# Swap by swap: a minibinder against a PNPOx-family protein

The starting design is a 67-residue minibinder, and the target is a bacterial pyridoxamine 5'-phosphate oxidase family protein. The binder presents two helices: helix 2 lies along one side of the site, and helix 3 crosses the rest.

Target: MAMKMGWLILAVGLLPQPAPSPAAIRSAAFDVMRAARYCTLITVDEDGQPQARIVDPLVSEAEGSIWIATNPLTRKVKEIQNHPRVSLMFFNEKAGEYVALRATARVVTSAAEKAARWKAEWQPFYQEQSRGSDFMLFELRPTRFEVSSPRHQLTNDPKTWRPVILDVK

Starting binder: MTLEEQLLKVIREYKKENPDKSSKPAVVKRAREYVIENGIDMDAFEFTMMYLLETSEEMQQLPDSLD

Here is the predicted structure of the unmutated complex.
Amino acid sequence: MAMKMGWLILAVGLLPQPAPSPAAIRSAAFDVMRAARYCTLITVDEDGQPQARIVDPLVSEAEGSIWIATNPLTRKVKEIQNHPRVSLMFFNEKAGEYVALRATARVVTSAAEKAARWKAEWQPFYQEQSRGSDFMLFELRPTRFEVSSPRHQLTNDPKTWRPVILDVK
Amino acid sequence: MTLEEQLLKVIREYKKENPDKSSKPAVVKRAREYVIENGIDMDAFEFTMMYLLETSEEMQQLPDSLD
Repeated sequence: MAMKMGWLILAVGLLPQPAPSPAAIRSAAFDVMRAARYCTLITVDEDGQPQARIVDPLVSEAEGSIWIATNPLTRKVKEIQNHPRVSLMFFNEKAGEYVALRATARVVTSAAEKAARWKAEWQPFYQEQSRGSDFMLFELRPTRFEVSSPRHQLTNDPKTWRPVILDVK
Repeated sequence: MTLEEQLLKVIREYKKENPDKSSKPAVVKRAREYVIENGIDMDAFEFTMMYLLETSEEMQQLPDSLD
């Protein structure tokens, strides 16, 4: 039994694993994004310069989107409104994993939708919660996930070191 | 003086002047007003204030809302 089980475990570990399904990649990416407390949001300014800052996202696999709340007076608002294609980086140092995300942003204008996408951690910034004029909500719809996560068995290509990629229509 | 130190100073002054109105949203609003008045970057404000709310016991002791 020990020799058989030992050989079986080794043989399974050495066999090529089937390519992960798109659904498995997407699910892993959302798990990584949820685990990474914060993310870097990268926008493009009026000069074409990438700009980066840390944001506190609401991540929902069920909805397939990421939301950020911010004050309308921040630089990111004008930048996103002028250039809605953004990038995000989710990094979890302890797990040694990341998602580099391409997304397209839209302003959420519906009061019901804004209320539905409320994160309790945002409370100190918004006295009137989702109803205030100081609360601006962007939905970021993913267009491409680049995922590196050993715990999800999504490891980089051993020759090129490129992460696992999922393009979304 | 770092942005963190500036915001803490402004918040402490606000709390001293407004002991019965010092909730987390109230002090954040005052800190935001300070940032705007002084031409400080609002993206830097949002991160710094988020950091303070997460790491400062003084901030964490404030009520979540006004009574």

On helix 2, the binder's K24, P25 and V28 sat on a patch formed by the target's P124, F125 and Q127, with R32 in a salt bridge to D134 and I36 against L73. Helix 3 and the loop before it faced a more polar area. D41 and D43 paired with the basic residues R53, R75 and K76, while E46 reached T70, N71 and K76. Further along, F47 met I54, M49, M50 and L53 covered F125 and its neighbours, and E54 held R37 and Y38.

Structures and outcomes here all come from computation: each effect rests on how a predicted complex was judged, not on a lab measurement. Whether any of these designs really binds is unknown. Each candidate was compared with the running best and replaced it only if predicted to be better.

## D41→V / E46→P

This candidate changed the loop residue D41 and the helix 3 residue E46. What D41→V/E46→P produced, where the target is concerned, was much weaker predicted binding, so the start remained the running best. D41 had paired with the target's R75, and E46 had bonded to T70, the N71 backbone and K76. Neither replacement had a dependable predicted position. Both swaps removed a negative charge facing basic residues, and proline also tends to disrupt helices, which may be why it fared so badly.

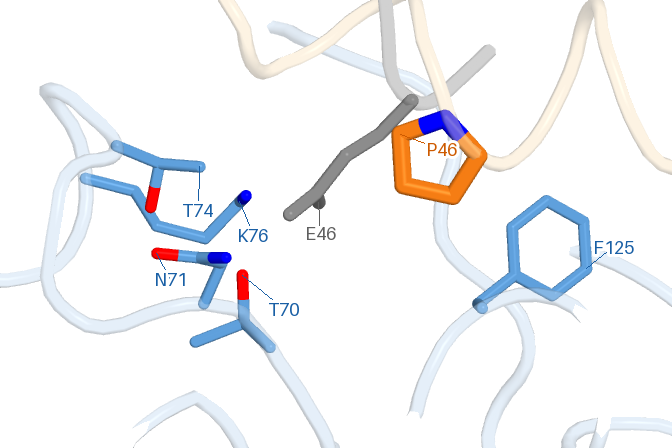
Close-up of E46→P, with the old side chain in gray, the new one in orange and the target's T70, N71, T74, K76 and F125 in blue. These views use one predicted model apiece and draw its polar contacts as dashes; only those that persist from model to model count as bonds in the text.

## E46→F / E54→R

Both swaps were on helix 3, at its polar start and near its far end. Against the target, the E46→F/E54→R variant was predicted to perform far worse than the running best, which stayed put. E46 lost its partners T70, N71 and K76, and E54 its salt bridge to R37 and hydrogen bond to Y38. The new contacts could not be read with any confidence. A likely factor is charge: phenylalanine cannot pair with K76, and arginine would repel R37.

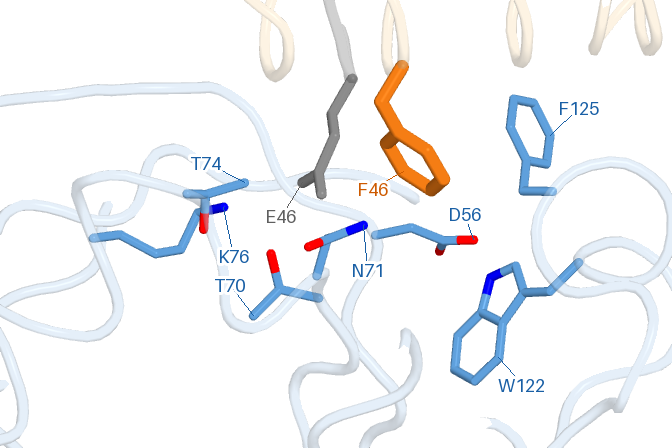
Close-up of E46→F with the target's D56, T70, N71, T74, K76, W122 and F125.

## A26→V / E46→D

A26 is on helix 2, at the edge of the contact area; E46 is the same helix 3 position as before. With A26→V/E46→D, the target was predicted to associate less readily than with the running best, so neither swap was kept. V26 only grazed the target's Q127, as A26 had. D46 kept the salt bridge to K76 but lost T70, T74 and the N71 backbone, and R32 lost D134. Aspartate has the same charge on a shorter side chain, so reach probably matters at 46.

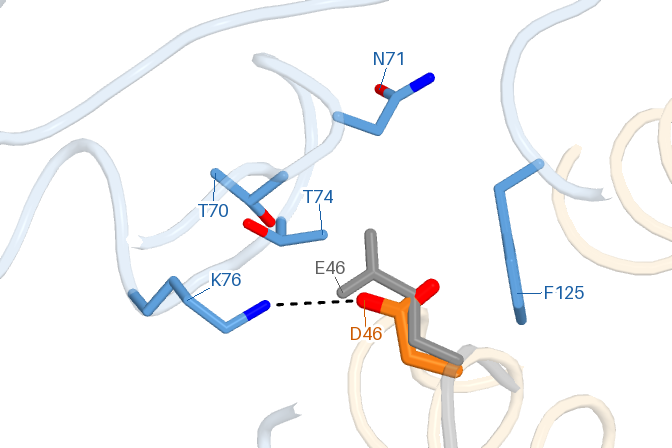
Close-up of E46→D with the target's T70, N71, T74, K76 and F125.

## R32→Q / D41→Q

Here two charged residues, one on helix 2 and one in the loop, became neutral glutamines. R32→Q/D41→Q probably impaired binding, by the prediction, and the running best was unchanged. R32 gave up its salt bridge to the target's D134 for a marginal touch on N71, and D41 gave up its pairing with R75. D43 also lost R75, while F45 gained F125 and F47 gained Y38. The lost charge pairs plausibly outweighed those gains, though the pair doesn't show which swap mattered more.

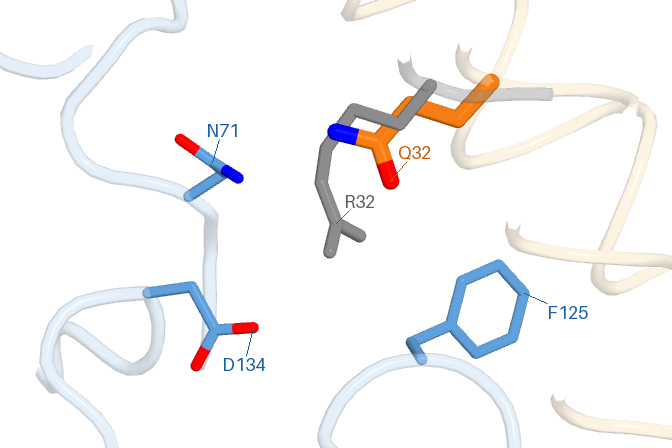
Close-up of R32→Q with the target's N71, F125 and D134.

## D43→E / L53→Y

Both positions are on helix 3: D43 among the target's basic residues, L53 over P124 and F125. What D43→E/L53→Y produced, where the target is concerned, was weaker predicted binding, and the running best held. E43 kept its salt bridges to R53, R75 and K76 and even added hydrogen bonds to the backbone of R75 and K76. Y53, however, kept only P124. F47 also lost I54, and M49 lost F125. The lost greasy contacts may explain the drop, but the two swaps can't be separated.

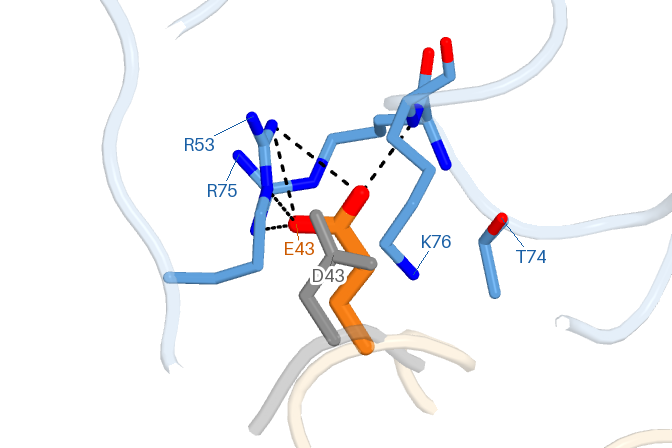
Close-up of D43→E with the target's R53, T74, R75 and K76.

## E46→K / L53→K

This candidate put a lysine at each of two helix 3 positions. Against the target, the E46→K/L53→K variant was predicted to perform far worse than the running best, which was retained. E46 had been bonded to T70, N71 and K76, and L53 had rested on P124 and F125; neither lysine could be placed reliably. The chemistry suggests a reason: K46 would face the like-charged K76, and K53 would bring a charge to a mostly greasy spot.

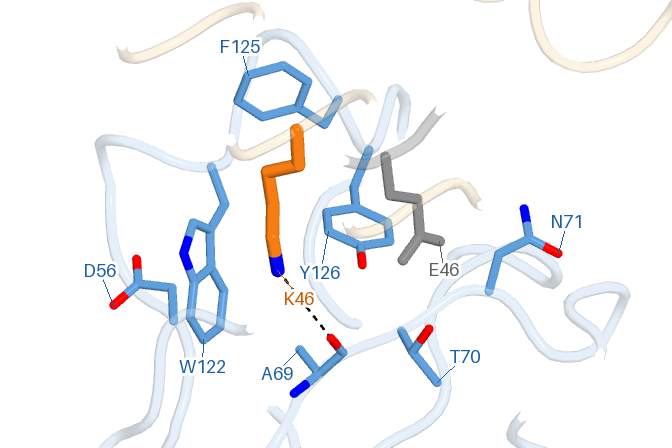
Close-up of E46→K with the target's D56, A69, T70, N71, W122, F125 and Y126.

## D43→Q

This was a single swap at the helix 3 residue facing the target's basic cluster. With D43→Q, the target was predicted to associate far less readily than with the running best, so D43 stayed. D43 had made salt bridges to R53, R75 and K76. The prediction gave no trustworthy arrangement for Q43. Glutamine is polar but uncharged, so the likeliest loss is the charge pairing with all three residues.

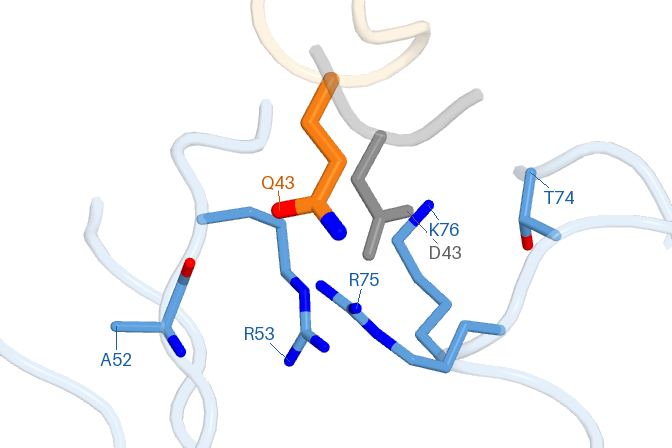
Close-up of D43→Q with the target's A52, R53, T74, R75 and K76.

## D43→V

The same position was changed alone again, this time to a greasy side chain. D43→V probably impaired binding, and the predicted drop was large; the running best kept its aspartate. The three salt bridges to R53, R75 and K76 were at stake once more, and V43 had no reliable position either. Valine offers those basic residues neither charge nor a hydrogen bond, which fits the result.

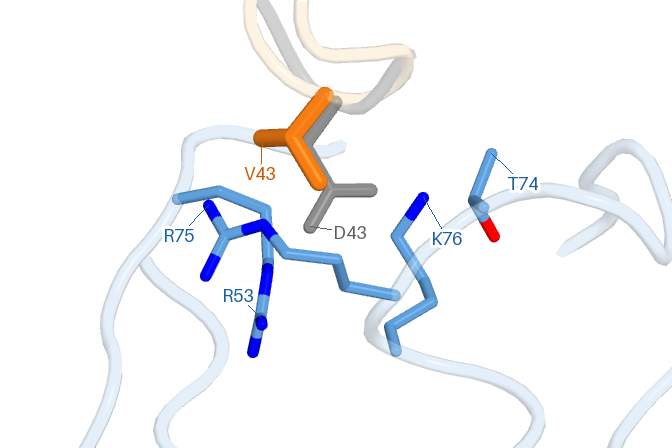
D43→V laid onto the earlier design's pose, with the target's R53, T74, R75 and K76.

## K24→L / R32→Q

Both swaps were on helix 2, and each removed a positive charge. What K24→L/R32→Q produced, where the target is concerned, was essentially unaltered predicted binding, so the running best was not replaced. L24 still sat on P124, as K24 had. Q32 lost the salt bridge to D134 and only brushed N71. P25 gained a hydrogen bond from its backbone to Q127, while D43 lost its pairing with R75. The R32 bridge may therefore count for little, unless L24 made up for it.

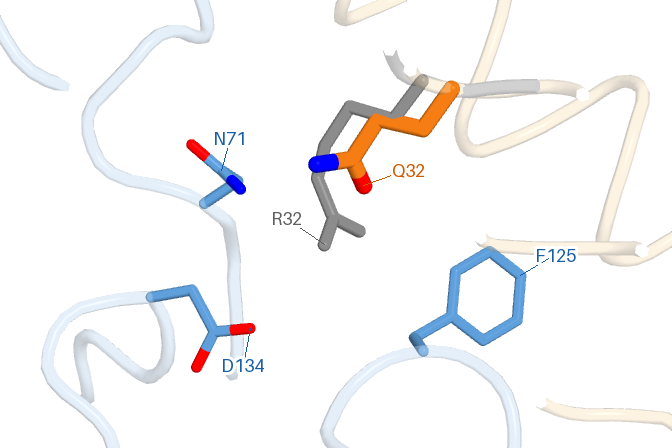
Close-up of R32→Q with the target's N71, F125 and D134.

## P25→L

This was a single swap on helix 2, where P25 rested on the target's P124 and Q127. Against the target, the P25→L variant was predicted to perform better than the running best, and it became the new one. L25 touched the same two residues, while R32 lost its bridge to D134. The contact list doesn't explain the gain. Leucine does suit a helix better than proline and is larger and greasier, so a better fit against P124 is a fair guess.

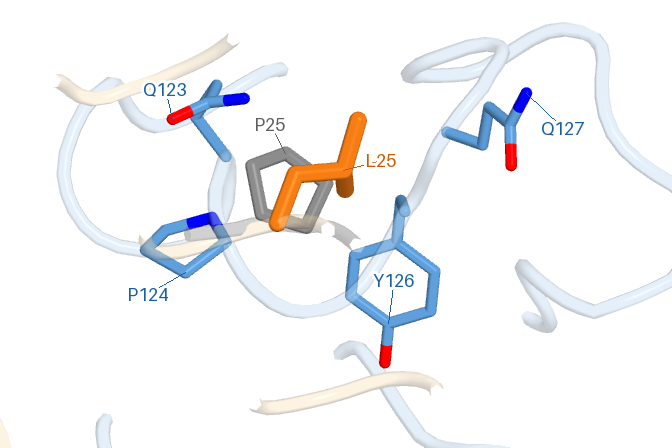
Close-up of P25→L with the target's Q123, P124, Y126 and Q127.

## L25→T / D43→W

This candidate changed the new leucine on helix 2 together with D43 on helix 3. With L25→T/D43→W, the target was predicted to associate far less readily than with the running best, so L25 and D43 both stayed. L25 had covered P124 and Q127, and D43 had paired with R53, R75 and K76. Neither new side chain settled into a believable place. Tryptophan lacks the negative charge those basic residues had been paired with, a likely cause, though T25 may have contributed.

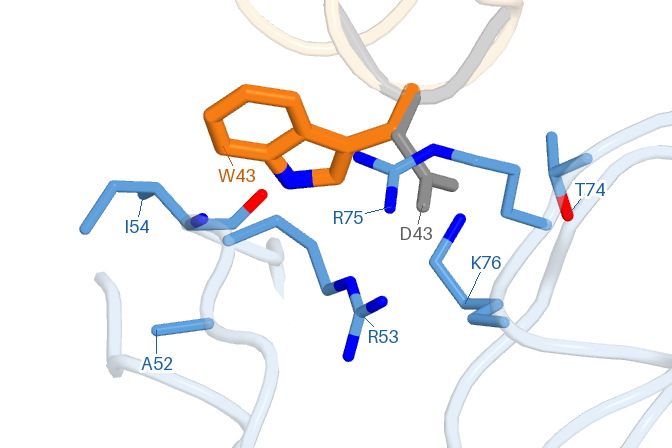
D43→W laid onto the earlier design's pose, with the target's A52, R53, I54, T74, R75 and K76.

## L25→H / E54→T

Here the swaps were at L25 on helix 2 and E54 toward the end of helix 3. L25→H/E54→T probably impaired binding, according to the prediction, and was not carried forward. H25 kept Q127 but lost P124. T54 merely skimmed R37 and Y38, where E54 had made a salt bridge and a hydrogen bond. D43 also lost R75. Threonine is short and uncharged, so losing the R37 pairing is a plausible part of the cause, with the more polar H25 perhaps adding to it.

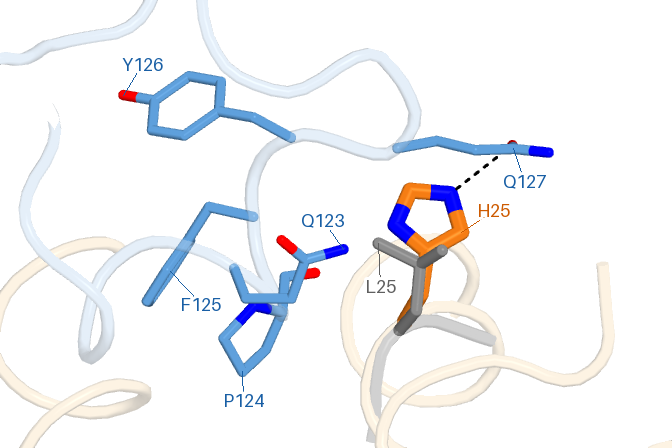
Close-up of L25→H with the target's Q123, P124, F125, Y126 and Q127.

## M42→L / S65→D

M42 begins helix 3, and S65 lies in the tail near the target's Q123. What M42→L/S65→D produced, where the target is concerned, was tighter predicted binding, and both swaps joined the running best. L42 kept T74 and exchanged N71 for L73. D65 made only the faint contact with Q123 that S65 had, and F47 picked up Y38. Leucine against L73 is a sensible greasy match, but the swaps came together, so neither can claim the gain.

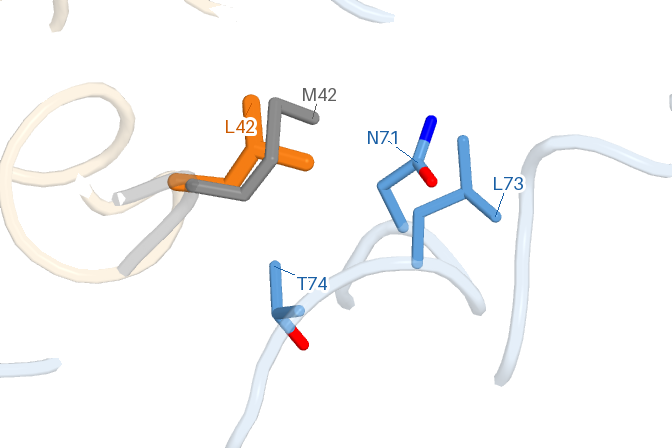
Close-up of M42→L with the target's N71, L73 and T74.

## V28→I

This single swap added one carbon to a helix 2 side chain. Against the target, the V28→I variant was predicted to perform worse than the running best, so V28 remained. Both side chains sat on the target's P124 and F125, and the contacts don't account for the drop. Perhaps the extra bulk was poorly accommodated there.

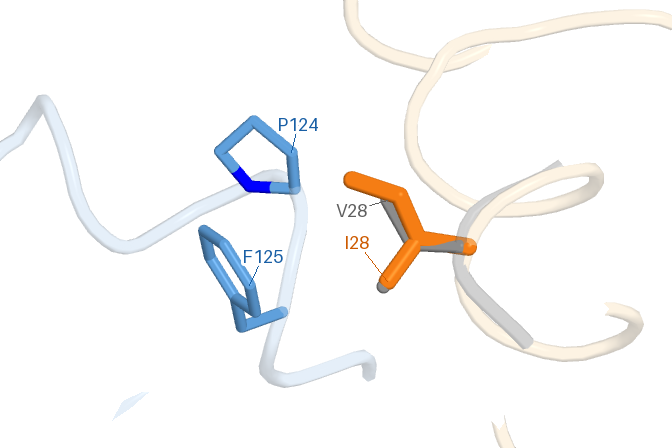
Close-up of V28→I with the target's P124 and F125.

## D64→N

D64 is in the tail, where its backbone made a hydrogen bond to the target's Q123. With D64→N, the target was predicted to associate about as readily as with the running best, which therefore kept D64. N64 rested against Q123 without that hydrogen bond. As the bond came from the backbone, the side chain's charge probably matters little here.

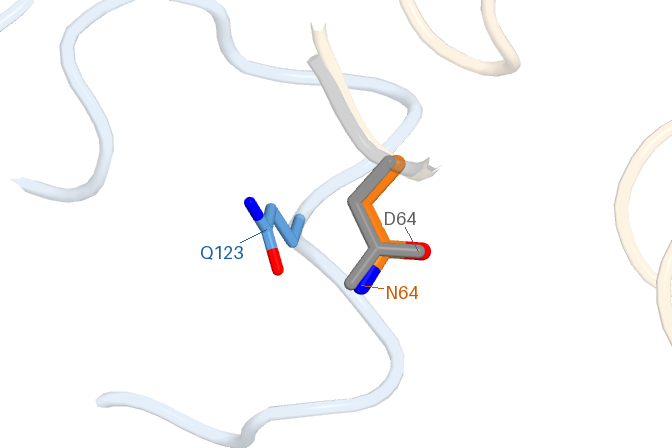
Close-up of D64→N with the target's Q123.

## K24→R / M50→D

K24 is on helix 2; M50 is on helix 3, over the target's Y38 and F125. K24→R/M50→D probably impaired binding, by the prediction, and the running best was unchanged. R24 still sat on P124. D50 kept Y38 and F125 and added a salt bridge to R37 and a hydrogen bond to Y38, but it also came close to D56. Repulsion between those two negative charges may have cost more than the new bonds gave.

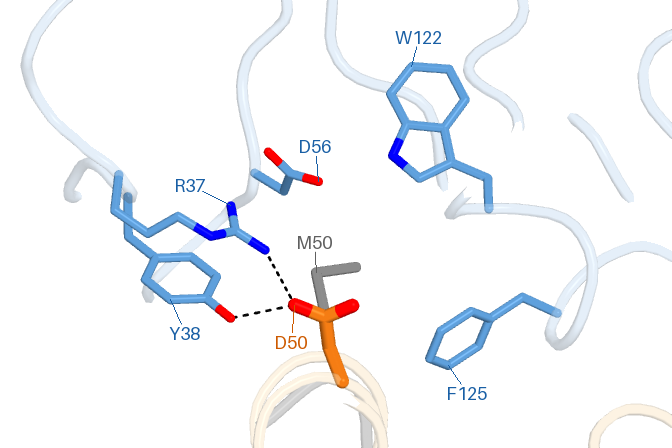
Close-up of M50→D with the target's R37, Y38, D56, W122 and F125.

## M50→V

The same helix 3 position was changed alone, to a smaller greasy residue. What M50→V produced, where the target is concerned, was weaker predicted binding, so M50 stayed. V50 kept Y38 and F125 and even touched D56, so the contact list gives no clear reason. Valine is shorter than methionine and may simply fill less of the space.

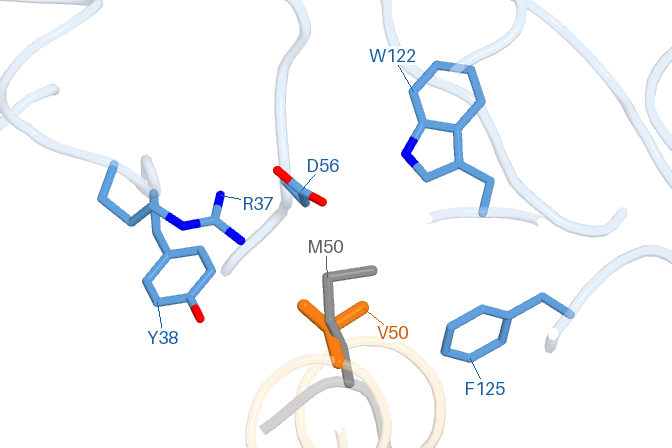
Close-up of M50→V with the target's R37, Y38, D56, W122 and F125.

## F47→E / L62→I

F47 is on helix 3, against the target's Y38 and I54; L62 is in the tail and had no lasting contact with the target. Against the target, the F47→E/L62→I variant was predicted to perform better than the running best, and it took over. E47 gave up the packing, and its side chain hydrogen-bonded to the I54 backbone instead. I62 still touched nothing. M50 moved from F125 to I54, and K29 gained Q127. The new hydrogen bond is the likelier source of the gain, though the pair doesn't prove it.

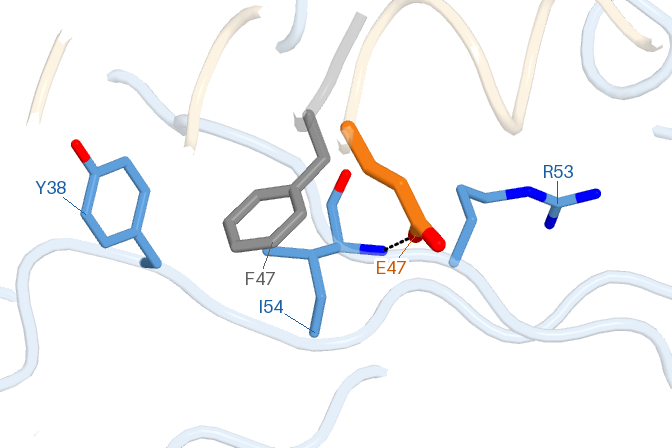
Close-up of F47→E with the target's Y38, R53 and I54.

## L42→M / E47→F

This candidate returned two helix 3 positions to their starting residues. With L42→M/E47→F, the target was predicted to associate less readily than with the running best, so L42 and E47 stayed. M42 held L73 and T74 and regained N71. F47 packed on Y38 and I54 again but lost the hydrogen bond to the I54 backbone. K29 lost Q127, and D41 its packing on R75. Losing that hydrogen bond may have mattered, but the two reversals can't be told apart.

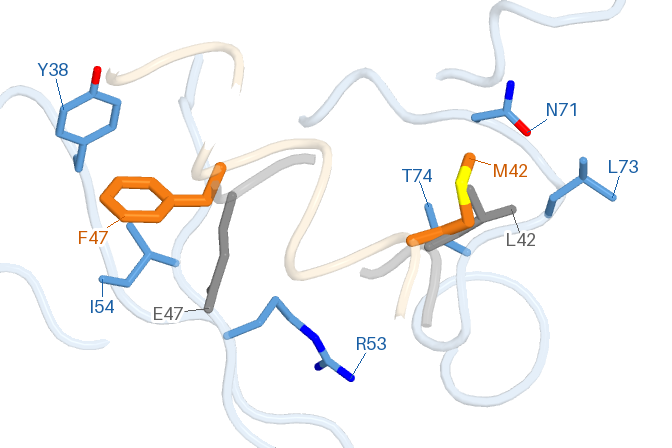
Close-up of L42→M and E47→F with the target's Y38, R53, I54, N71, L73 and T74.

## The best design and what this target wants

The overall best was the F47→E/L62→I candidate, which also carried P25→L and M42→L/S65→D. It was predicted to bind far better than the start.

Final binder: MTLEEQLLKVIREYKKENPDKSSKLAVVKRAREYVIENGIDLDAFEETMMYLLETSEEMQQIPDDLD

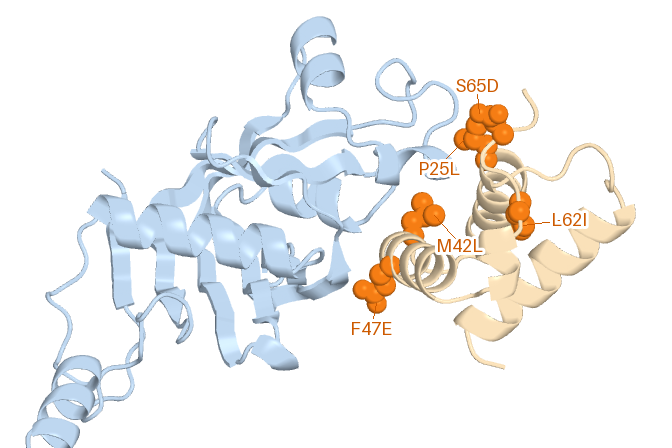
The whole final complex, target in pale blue and binder in pale orange, with the side chains that differ from the start as orange spheres.

The predictions favor an acidic anchor at the start of helix 3. D43 faces the target's R53, R75 and K76, and losing its charge was costly even when nothing else changed. Glutamate there kept the pairings, but was tested only alongside L53→Y. At 46, glutamate looks best: it has both the charge for K76 and the reach for T70 and N71. Every alternative did worse, though always with a second swap. D41 and E54 seem to want a negative charge too, facing R75 and R37, with the same caveat.

The patch around P124 and F125 favors greasy side chains of the right size. Leucine at 25 beat proline on its own, while valine at 28 beat isoleucine and methionine at 50 beat valine. Leucine at 53 is worth keeping, although its replacements were never tested alone. Leucine at 42 and glutamate at 47, which bonds to the I54 backbone, look favorable, but both arrived with partners.

Position 24 seems tolerant, since leucine there, paired with R32→Q, changed little. The R32 bridge to D134 looks dispensable, and D64 accepted asparagine. What to avoid, on these predictions, is neutral or positive residues opposite the target's basic cluster, and an extra negative charge beside D56.